Minibinder variants against the glucose-specific PTS component EIIA

The target was the glucose-specific EIIA component of the PTS system from Buchnera aphidicola.

Target sequence: MGVLSDFFNRKKSNFSKKIEIFAPVSGEIINIEDVPDIVFSKKIVGDGVAIKPSGNKIISPINGTIGKILDSKHAFSMLSEDGVELFVHFGIDTIKLKGEGFEKIAQDDQEVKIGDTIIIFDLNVLEKKARSILTPVVISNMEKFKRIEKSSGSIIAGETIIMSLYN

Starting minibinder: MLTTEEMRKVIYLFYEMPSEEREKMKKRVIKVVLEENGLESVDEIKPSSFMRTLMRLIKEDEN

Modelled complex:
């Protein structure tokens, strides 16, 4: 281990704790400001990103606990081991589908690890019937954190870090 | 300022509303926040003001 590597390790320990949030679904990152719902686009629920999904599974983006999967299965909340409150909402106005196109795999209050499947969805149904397939992933307790860094571009579920939070 | 638990609850209640009811509530919240704070545009609304007002209006309707 070289001197430069030791330097980076010391700097890492001297900075604010970094909390990484992984992609819950593969696709493309979209700026939250571009979501066609002002409650998300004005960051009223919280700061975050949106995802234009390309897969059929929503997996856990964190190690932690599911709060609630909403009755129509179109959204869920989580609490990470690091204290991050996440809200993930599949598409926009997707409560109108009354659960069509979603299959609940995990349960409320379930402990999960990054990669555990939470919901399976039918992208074809969403593309035909939802107002938008853009899927907000937001931090609803953003006041707890000083700064957020967001990724861009193509992402792979469970592999790509989509956001980093600093205390 | 809403607590973490209150924030979680108001998010659940809001996003479990049928779409028409949620749109009505959103417009109602916006109107109240603009009036109470002397604001002219939704762009001026602070997230915390929106969420506190949303929680208040939901509670008023629940009796």
């Amino acid at each position: 281990m070289g001197v430069l590597s030791d330097f980076f390790n010391r700097k890492k320990s001297n900075f604010s704790k970094k909390i990484e949030i992984f992609a819950p679904v593969s696709g493309e990152i979209i700026n939250i400001e571009d979501v066609p719902d002002i409650v998300f686009s004005k960051k009223i629920v919280g700061d975050g990103v949106a995802i234009k999904p390309s897969g059929n599974k929503i997996i856990s983006p964190i190690n932690g606990t599911i709060g609630k999967i909403l009755d129509s299965k179109h959204a869920f909340s989580m609490l990470s081991e690091d204290g991050v409150e996440l809200f993930v909402h599949f598409g926009i106005d997707t409560i109108k589908l009354k659960g069509e196109g979603f299959e609940k795999i995990a349960q409320d209050d379930q402990e999960v690890k990054i990669g555990d499947t939470i919901i399976i969805f039918d992208l074809n149904v969403l593309e035909k019937k939802a107002r938008s397939i853009l899927t907000p992933v937001v931090i609803s307790n953003m006041e707890k954190f000083k700064r957020i860094e967001k990724s861009s571009g193509s992402i792979i579920a469970g592999e790509t870090i989509i956001m980093s939070l600093y205390n | 300022m809403l607590t973490t638990e209150e924030m979680r609850k108001v998010i659940y209640l809001f996003y479990e509303m049928p779409s028409e009811e949620r749109e009505k509530m959103k417009k109602r919240v916006i109107k109240v926040v603009l009036e109470e704070n002397g604001l002219e545009s939704v762009d001026e609304i602070k997230p915390s003001s929106f969420m506190r007002t949303l929680m208040r209006l939901i509670k008023e309707d629940e009796n």

All structures and outcomes here came from computation, and no affinity was measured.

The first variant combined the binder mutations Y12L, Y15F and S48P. Tyr12 had packed on target Lys68, Leu70 and Ser77, hydrogen bonding to the serine. Tyr15 had sat among target Phe40, Val45, Phe87 and His89, and Ser48 had made no steady contact. The variant was predicted to strengthen binding and became the reference, with all three mutations carried forward. Leu12 kept only Lys68, Phe15 added target Val39 to its packing, and Pro48 stayed off the interface. Dropping the hydroxyl at position 15 may have suited its largely nonpolar surroundings, though no single mutation could be credited.

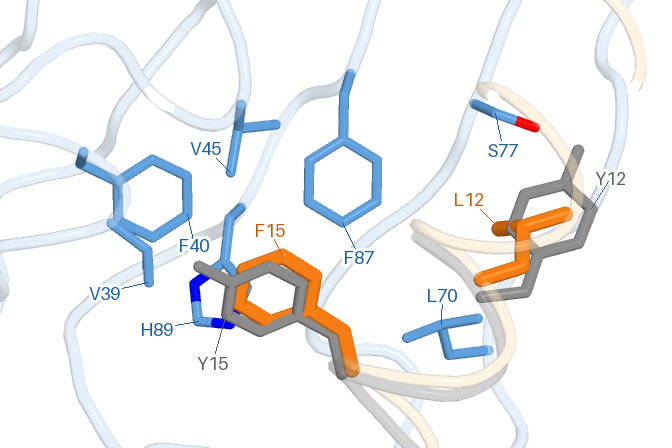
Y15F and Y12L near target Val39, Phe40, Leu70 and Phe87, with old side chains gray, new ones orange and target residues blue. These views use one predicted model apiece and draw its polar contacts as dashes; the description keeps to bonds found in a majority of the models.

I11L, E16D and R22Y were tried together. Ile11 had packed on target Val45 and Phe87, Glu16 had paired with target Lys68 and touched Leu70, and Arg22 had formed a salt bridge with target Asp93. The variant scored level with the reference and was not kept. Leu11 held the same partners, Asp16 lost the salt bridge, and Tyr22 packed on and hydrogen bonded to target Asp37. Gains and losses may have cancelled.

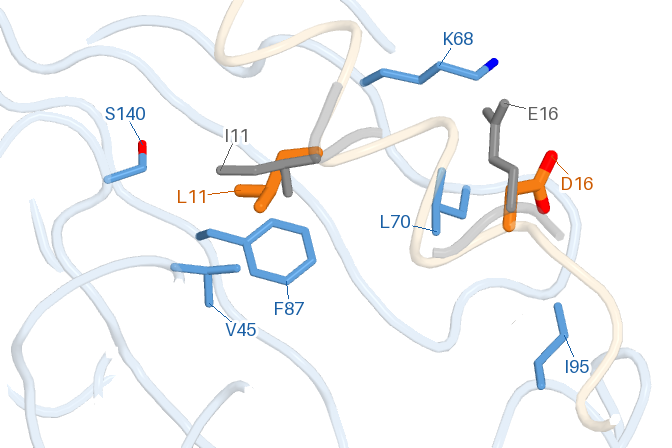
I11L and E16D beside target Val45, Lys68, Leu70 and Phe87.

E23K reversed the charge of a helix 2 glutamate lying close to target Asp93. Predicted binding was essentially unchanged, and the reference stood. Lys23 found no steady partner, which suggested that the like-charge pairing had cost little.

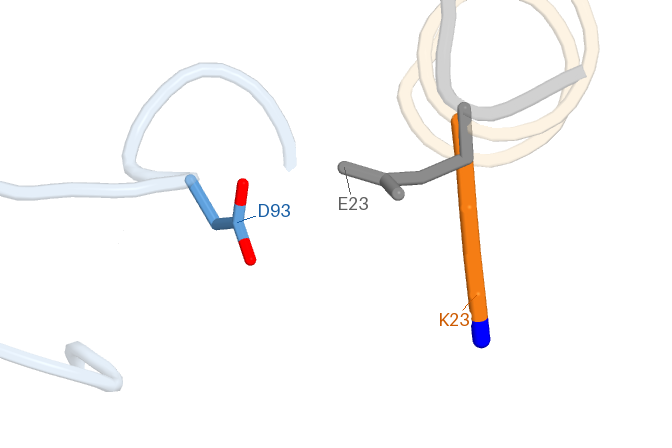
E23K with target Asp93.

The next variant carried I11T, R22V and E23F, replacing the isoleucine on target Val45 and Phe87 and both charged residues near target Asp93. It came out far behind in the prediction. The binder shifted, none of the new residues held a steady contact, and binder Met7, Leu12 and Phe14 lost packing. A small polar threonine was plausibly a poor fit for the hydrophobic patch, but the other mutations could have contributed.

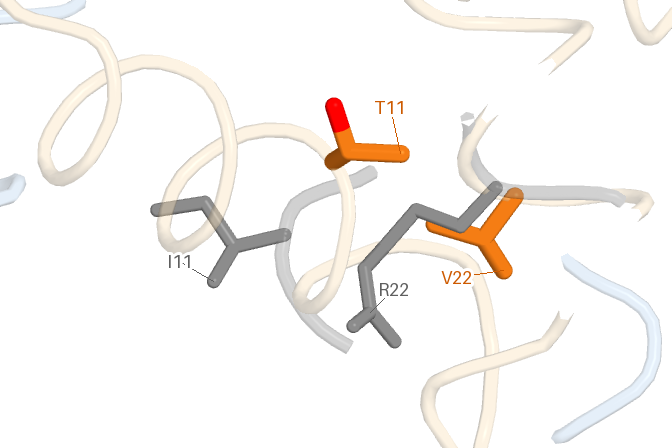
I11T and R22V, with the old binder laid onto the new pose and no target residue close enough to draw.

E16D on its own shortened the side chain that reached target Lys68 and Leu70. The prediction put it about even with the reference, so Glu16 stayed. Asp16 still touched Leu70 but lost the salt bridge, which was therefore probably dispensable.

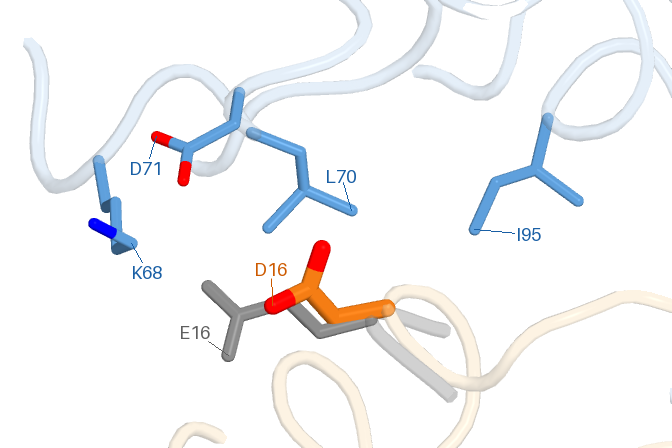
E16D near target Lys68, Leu70 and Asp71.

F15L, M17A and K26H came next. Phe15 had filled the hydrophobic patch around target Phe40 and Phe87, and Met17 had only grazed target Ile95. Lys26 had paired with target Asp37 while lying across Ile38 and Val39. The combination was predicted to weaken binding greatly. In a shifted pose, Leu15 packed only on Phe40 and His89, Ala17 still grazed Ile95, and His26 touched target Ile38 and Ile44 with no salt bridge. Losing the ring and losing the charge were both plausible causes.

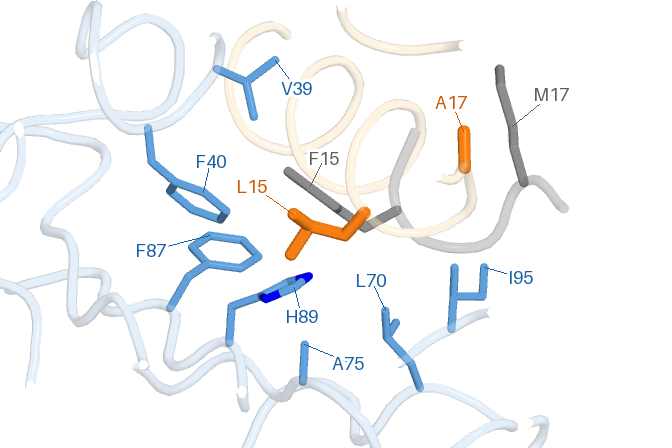
F15L and M17A near target Phe40, Phe87, His89 and Ile95.

L12D put an acid in place of the leucine resting on target Lys68. It scored far below the reference. Asp12 touched target Leu70 and made no salt bridge with the lysine. Its short side chain probably held the charge against nonpolar surface without a partner to compensate.

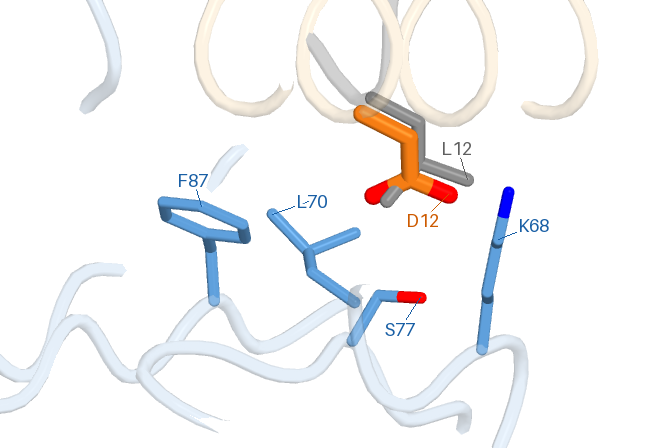
L12D with target Lys68, Leu70, Ser77 and Phe87.

I11L was then tested alone, at the position packing on target Val45 and Phe87. Predicted binding weakened sharply. Leu11 touched the same two residues, so the contacts did not explain the loss. Isoleucine's branching may have fitted better, although the same mutation had been tolerated alongside E16D and R22Y.

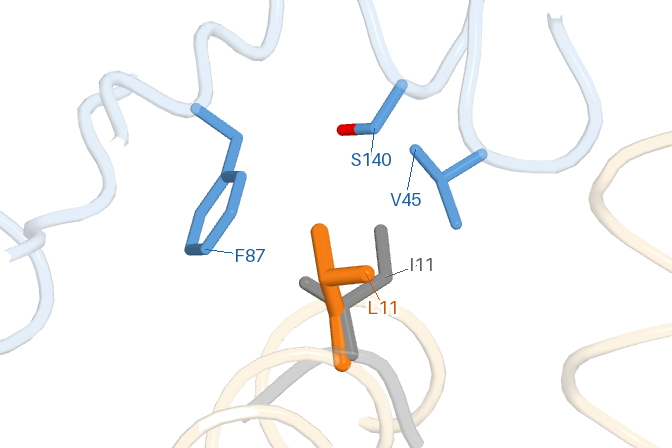
I11L beside target Val45, Phe87 and Ser140.

M7S, L12Y and F15Y restored both original tyrosines and replaced a methionine that had packed on target Val45. Leu12 had touched target Lys68, and Phe15 the patch around target Phe40. This variant came out behind in the prediction. Ser7 made no steady contact, while Tyr12 regained target Leu70 and Ser77. Tyr15 hydrogen bonded to target Asp37 but lost Val39 and Val45, and binder Lys26 lost its salt bridge to that aspartate. The added hydrogen bonds apparently did not make up for the losses.

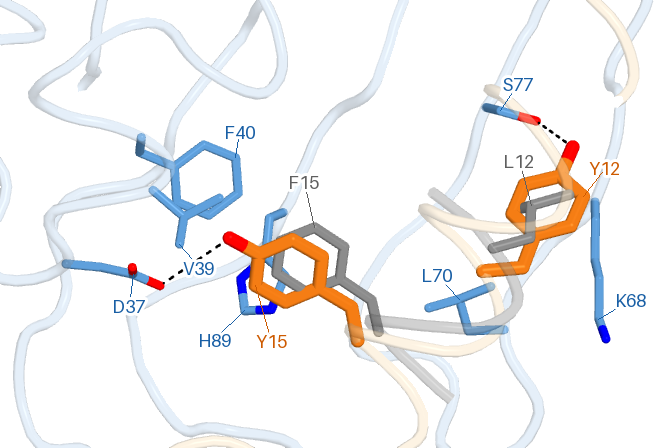
F15Y and L12Y near target Asp37, Phe40, Lys68 and Ser77.

R8Y replaced the helix 1 arginine that formed a salt bridge with target Glu85. The variant fell far behind in the prediction. Tyr8 packed on target Gly67 and Ser77 and hydrogen bonded to the serine, while binder Met7 came off target Val45. The charge pair likely helped anchor this end of the helix.

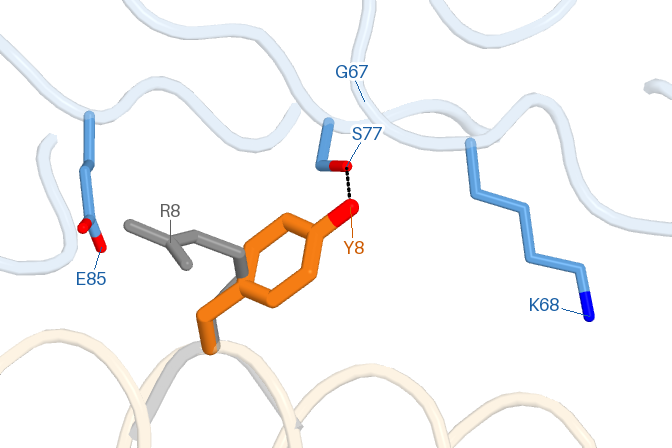
R8Y with target Gly67, Ser77 and Glu85.

K26A trimmed the lysine that contacted target Asp37, Ile38 and Val39. A large weakening of binding was predicted. Ala26 only brushed Val39. Lysine had probably served two purposes, its charged tip pairing with the aspartate and its aliphatic stem covering the hydrophobic residues.

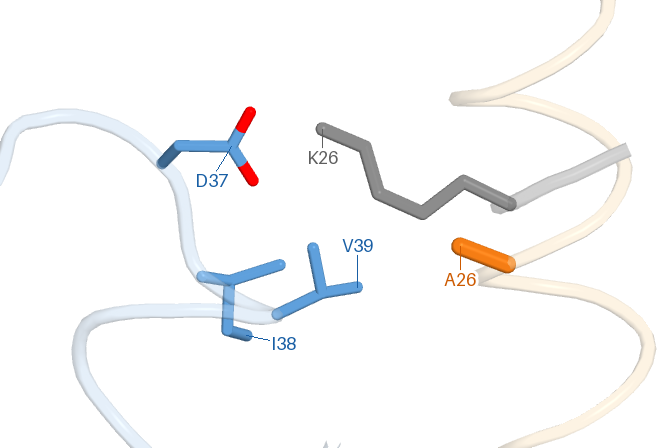
K26A beside target Asp37, Ile38 and Val39.

Another variant combined T4V, L12E and I30T. Thr4 had packed on target Glu85, Leu12 on target Lys68, and Ile30 had grazed target Ile38. It scored about the same as the reference and was set aside. Val4 kept its contact, Thr30 had none, and Glu12 packed on target Lys68 and Leu70. Unlike aspartate, glutamate may have been long enough to pack while keeping its charge exposed, though the other mutations could have masked a cost.

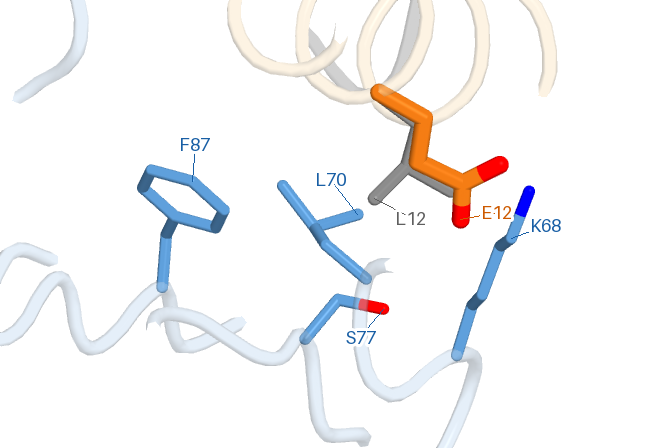
L12E with target Lys68, Leu70, Ser77 and Phe87.

E16V placed valine where glutamate had met target Lys68 and Leu70. It scored far below the reference, and the binder could not be placed with confidence. Since aspartate had been tolerated without the salt bridge, losing that bridge was an unlikely explanation. The site may have needed a polar residue, or valine's branched shape may have fitted poorly.

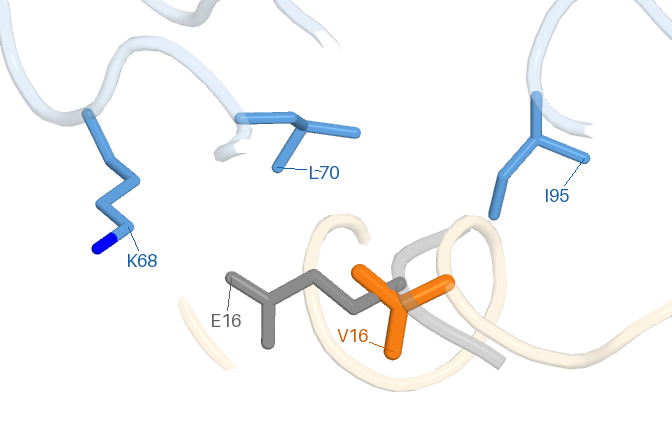
E16V near target Lys68, Leu70 and Ile95.

R8Q, K26R and D43T changed three binder residues that had formed salt bridges with target Glu85, Asp37 and Lys42, respectively. Together they were predicted to weaken binding severely. All three bridges disappeared. Gln8 still packed on Glu85 and hydrogen bonded to the backbone of target Met78, Arg26 kept target Ile38 and Val39, and Thr43 hardly reached Lys42. The lost charge pairs were the likely cause, with their separate shares unknown.

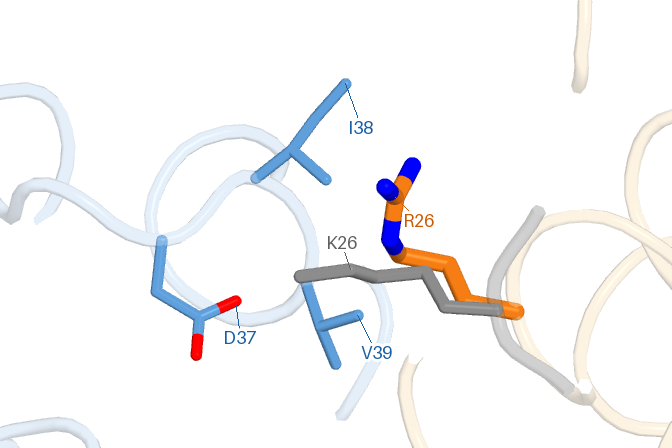
K26R beside target Asp37, Ile38 and Val39.

R22Y was tested alone, replacing the arginine paired with target Asp93. It came out ahead in the prediction and became the new reference. Tyr22 packed on and hydrogen bonded to target Asp37, while binder Ser19 took up a hydrogen bond to Asp93. Both aspartates thus had polar partners, and the ring added packing, which may have outweighed the lost salt bridge. This gain could also have offset I11L in the earlier combination.

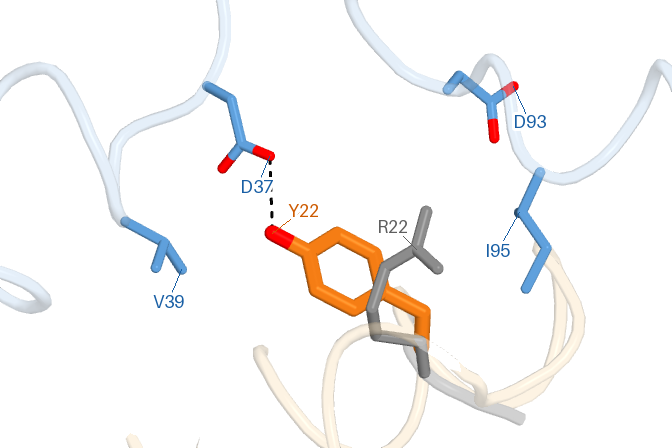
R22Y near target Asp37, Val39, Asp93 and Ile95.

F15P replaced the ring that packed on target Phe40, Val45, Phe87 and His89, at a position whose backbone hydrogen bonded to target His74. The variant scored far below the new reference and gave no reliable pose. Proline probably left the patch unfilled and may have distorted helix 1.

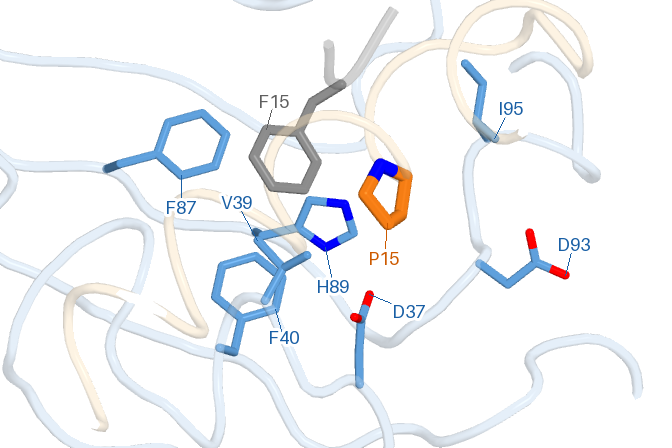
F15P laid onto the earlier design's pose, near target Val39, Phe40, Phe87 and His89.

F15Y, I30L and F50L altered the same ring, the isoleucine grazing target Ile38, and a helix 3 phenylalanine packed on target Ile44. They came out far behind in the prediction, with no dependable placement of the binder. Tyr15 had been compatible with a defined pose earlier, so its hydroxyl alone seemed an insufficient explanation. The two leucines may have disturbed packing between the binder's helices.

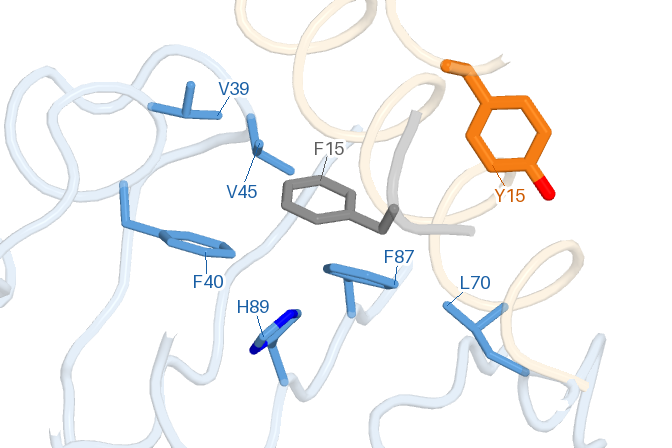
F15Y laid onto the earlier design's pose, near target Phe40, Val45, Phe87 and His89.

K26F, V42T and P47V were made together. Lys26 had contacted target Asp37, Ile38 and Val39, Val42 had skimmed target Ile38, and Pro47 had packed on target Lys43 and Ile44. Binding was predicted to be much weaker. Phe26 covered Ile38, Val39 and Ile44 but could not pair with Asp37, and neither Thr42 nor Val47 held a steady contact. Extra hydrophobic packing at position 26 apparently did not offset these losses.

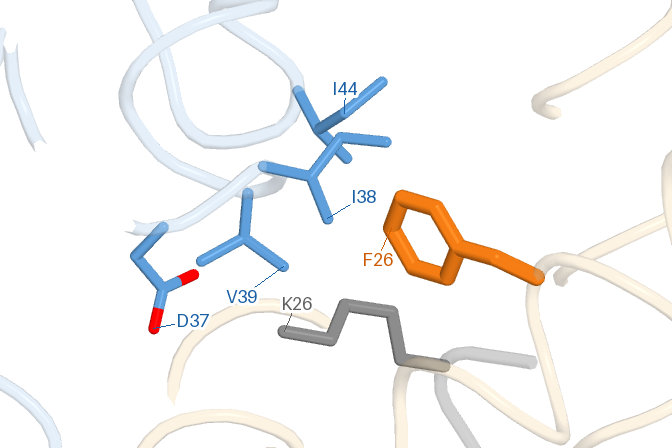
K26F with target Asp37, Ile38, Val39 and Ile44.

Y22M, K26H and F50Y changed both binder partners of target Asp37, along with the phenylalanine on target Ile44. The variant scored far below the reference. Met22 packed on target Val39, His26 on target Ile38 and Ile44, and Tyr50 stayed on Ile44. Leaving Asp37 without either partner was a plausible cause, although binder Asp43 also lost its salt bridge to target Lys42.

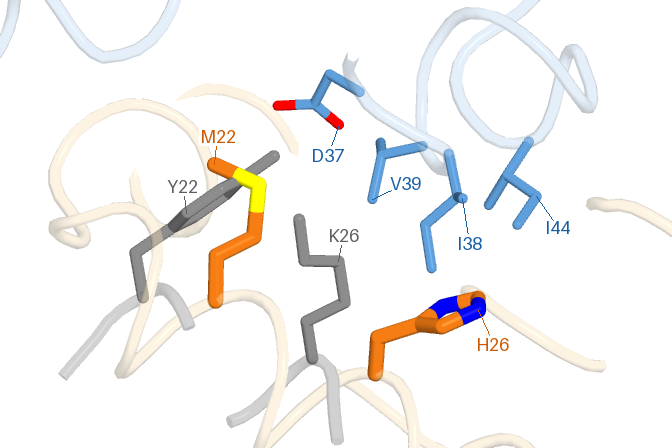
K26H and Y22M beside target Asp37, Ile38, Val39 and Ile44.

The best design overall carried Y12L, Y15F, R22Y and S48P. It scored far above the starting minibinder, and its interface was predicted with confidence.

Final sequence: MLTTEEMRKVILLFFEMPSEEYEKMKKRVIKVVLEENGLESVDEIKPPSFMRTLMRLIKEDEN

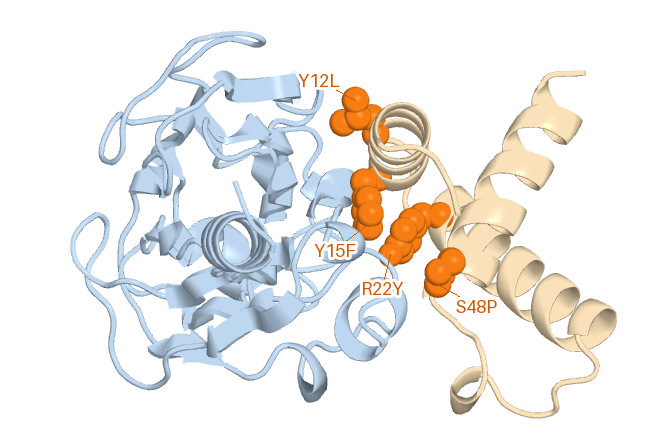
The final complex, with the target pale blue, the binder pale orange and the side chains that differ from the start shown as orange spheres.

The predictions favored a hydrophobic center on binder helix 1, with Ile11 and Phe15 covering the patch formed by target Phe40, Val45, Phe87 and His89. Around it they favored Arg8 opposite target Glu85, and both Tyr22 and Lys26 at target Asp37, with the lysine's stem across Ile38 and Val39. Binder Pro47, Phe50 and Met51 covered target Ile44, and Asp43 paired with target Lys42, though none of these was tested alone. Position 12 did best in designs with leucine, position 16 accepted either acid, and position 23 tolerated a charge reversal. The predictions argued against aspartate at 12, valine at 16, leucine in place of Ile11, losing the ring at 15, and giving up the salt bridges at 8 and 26.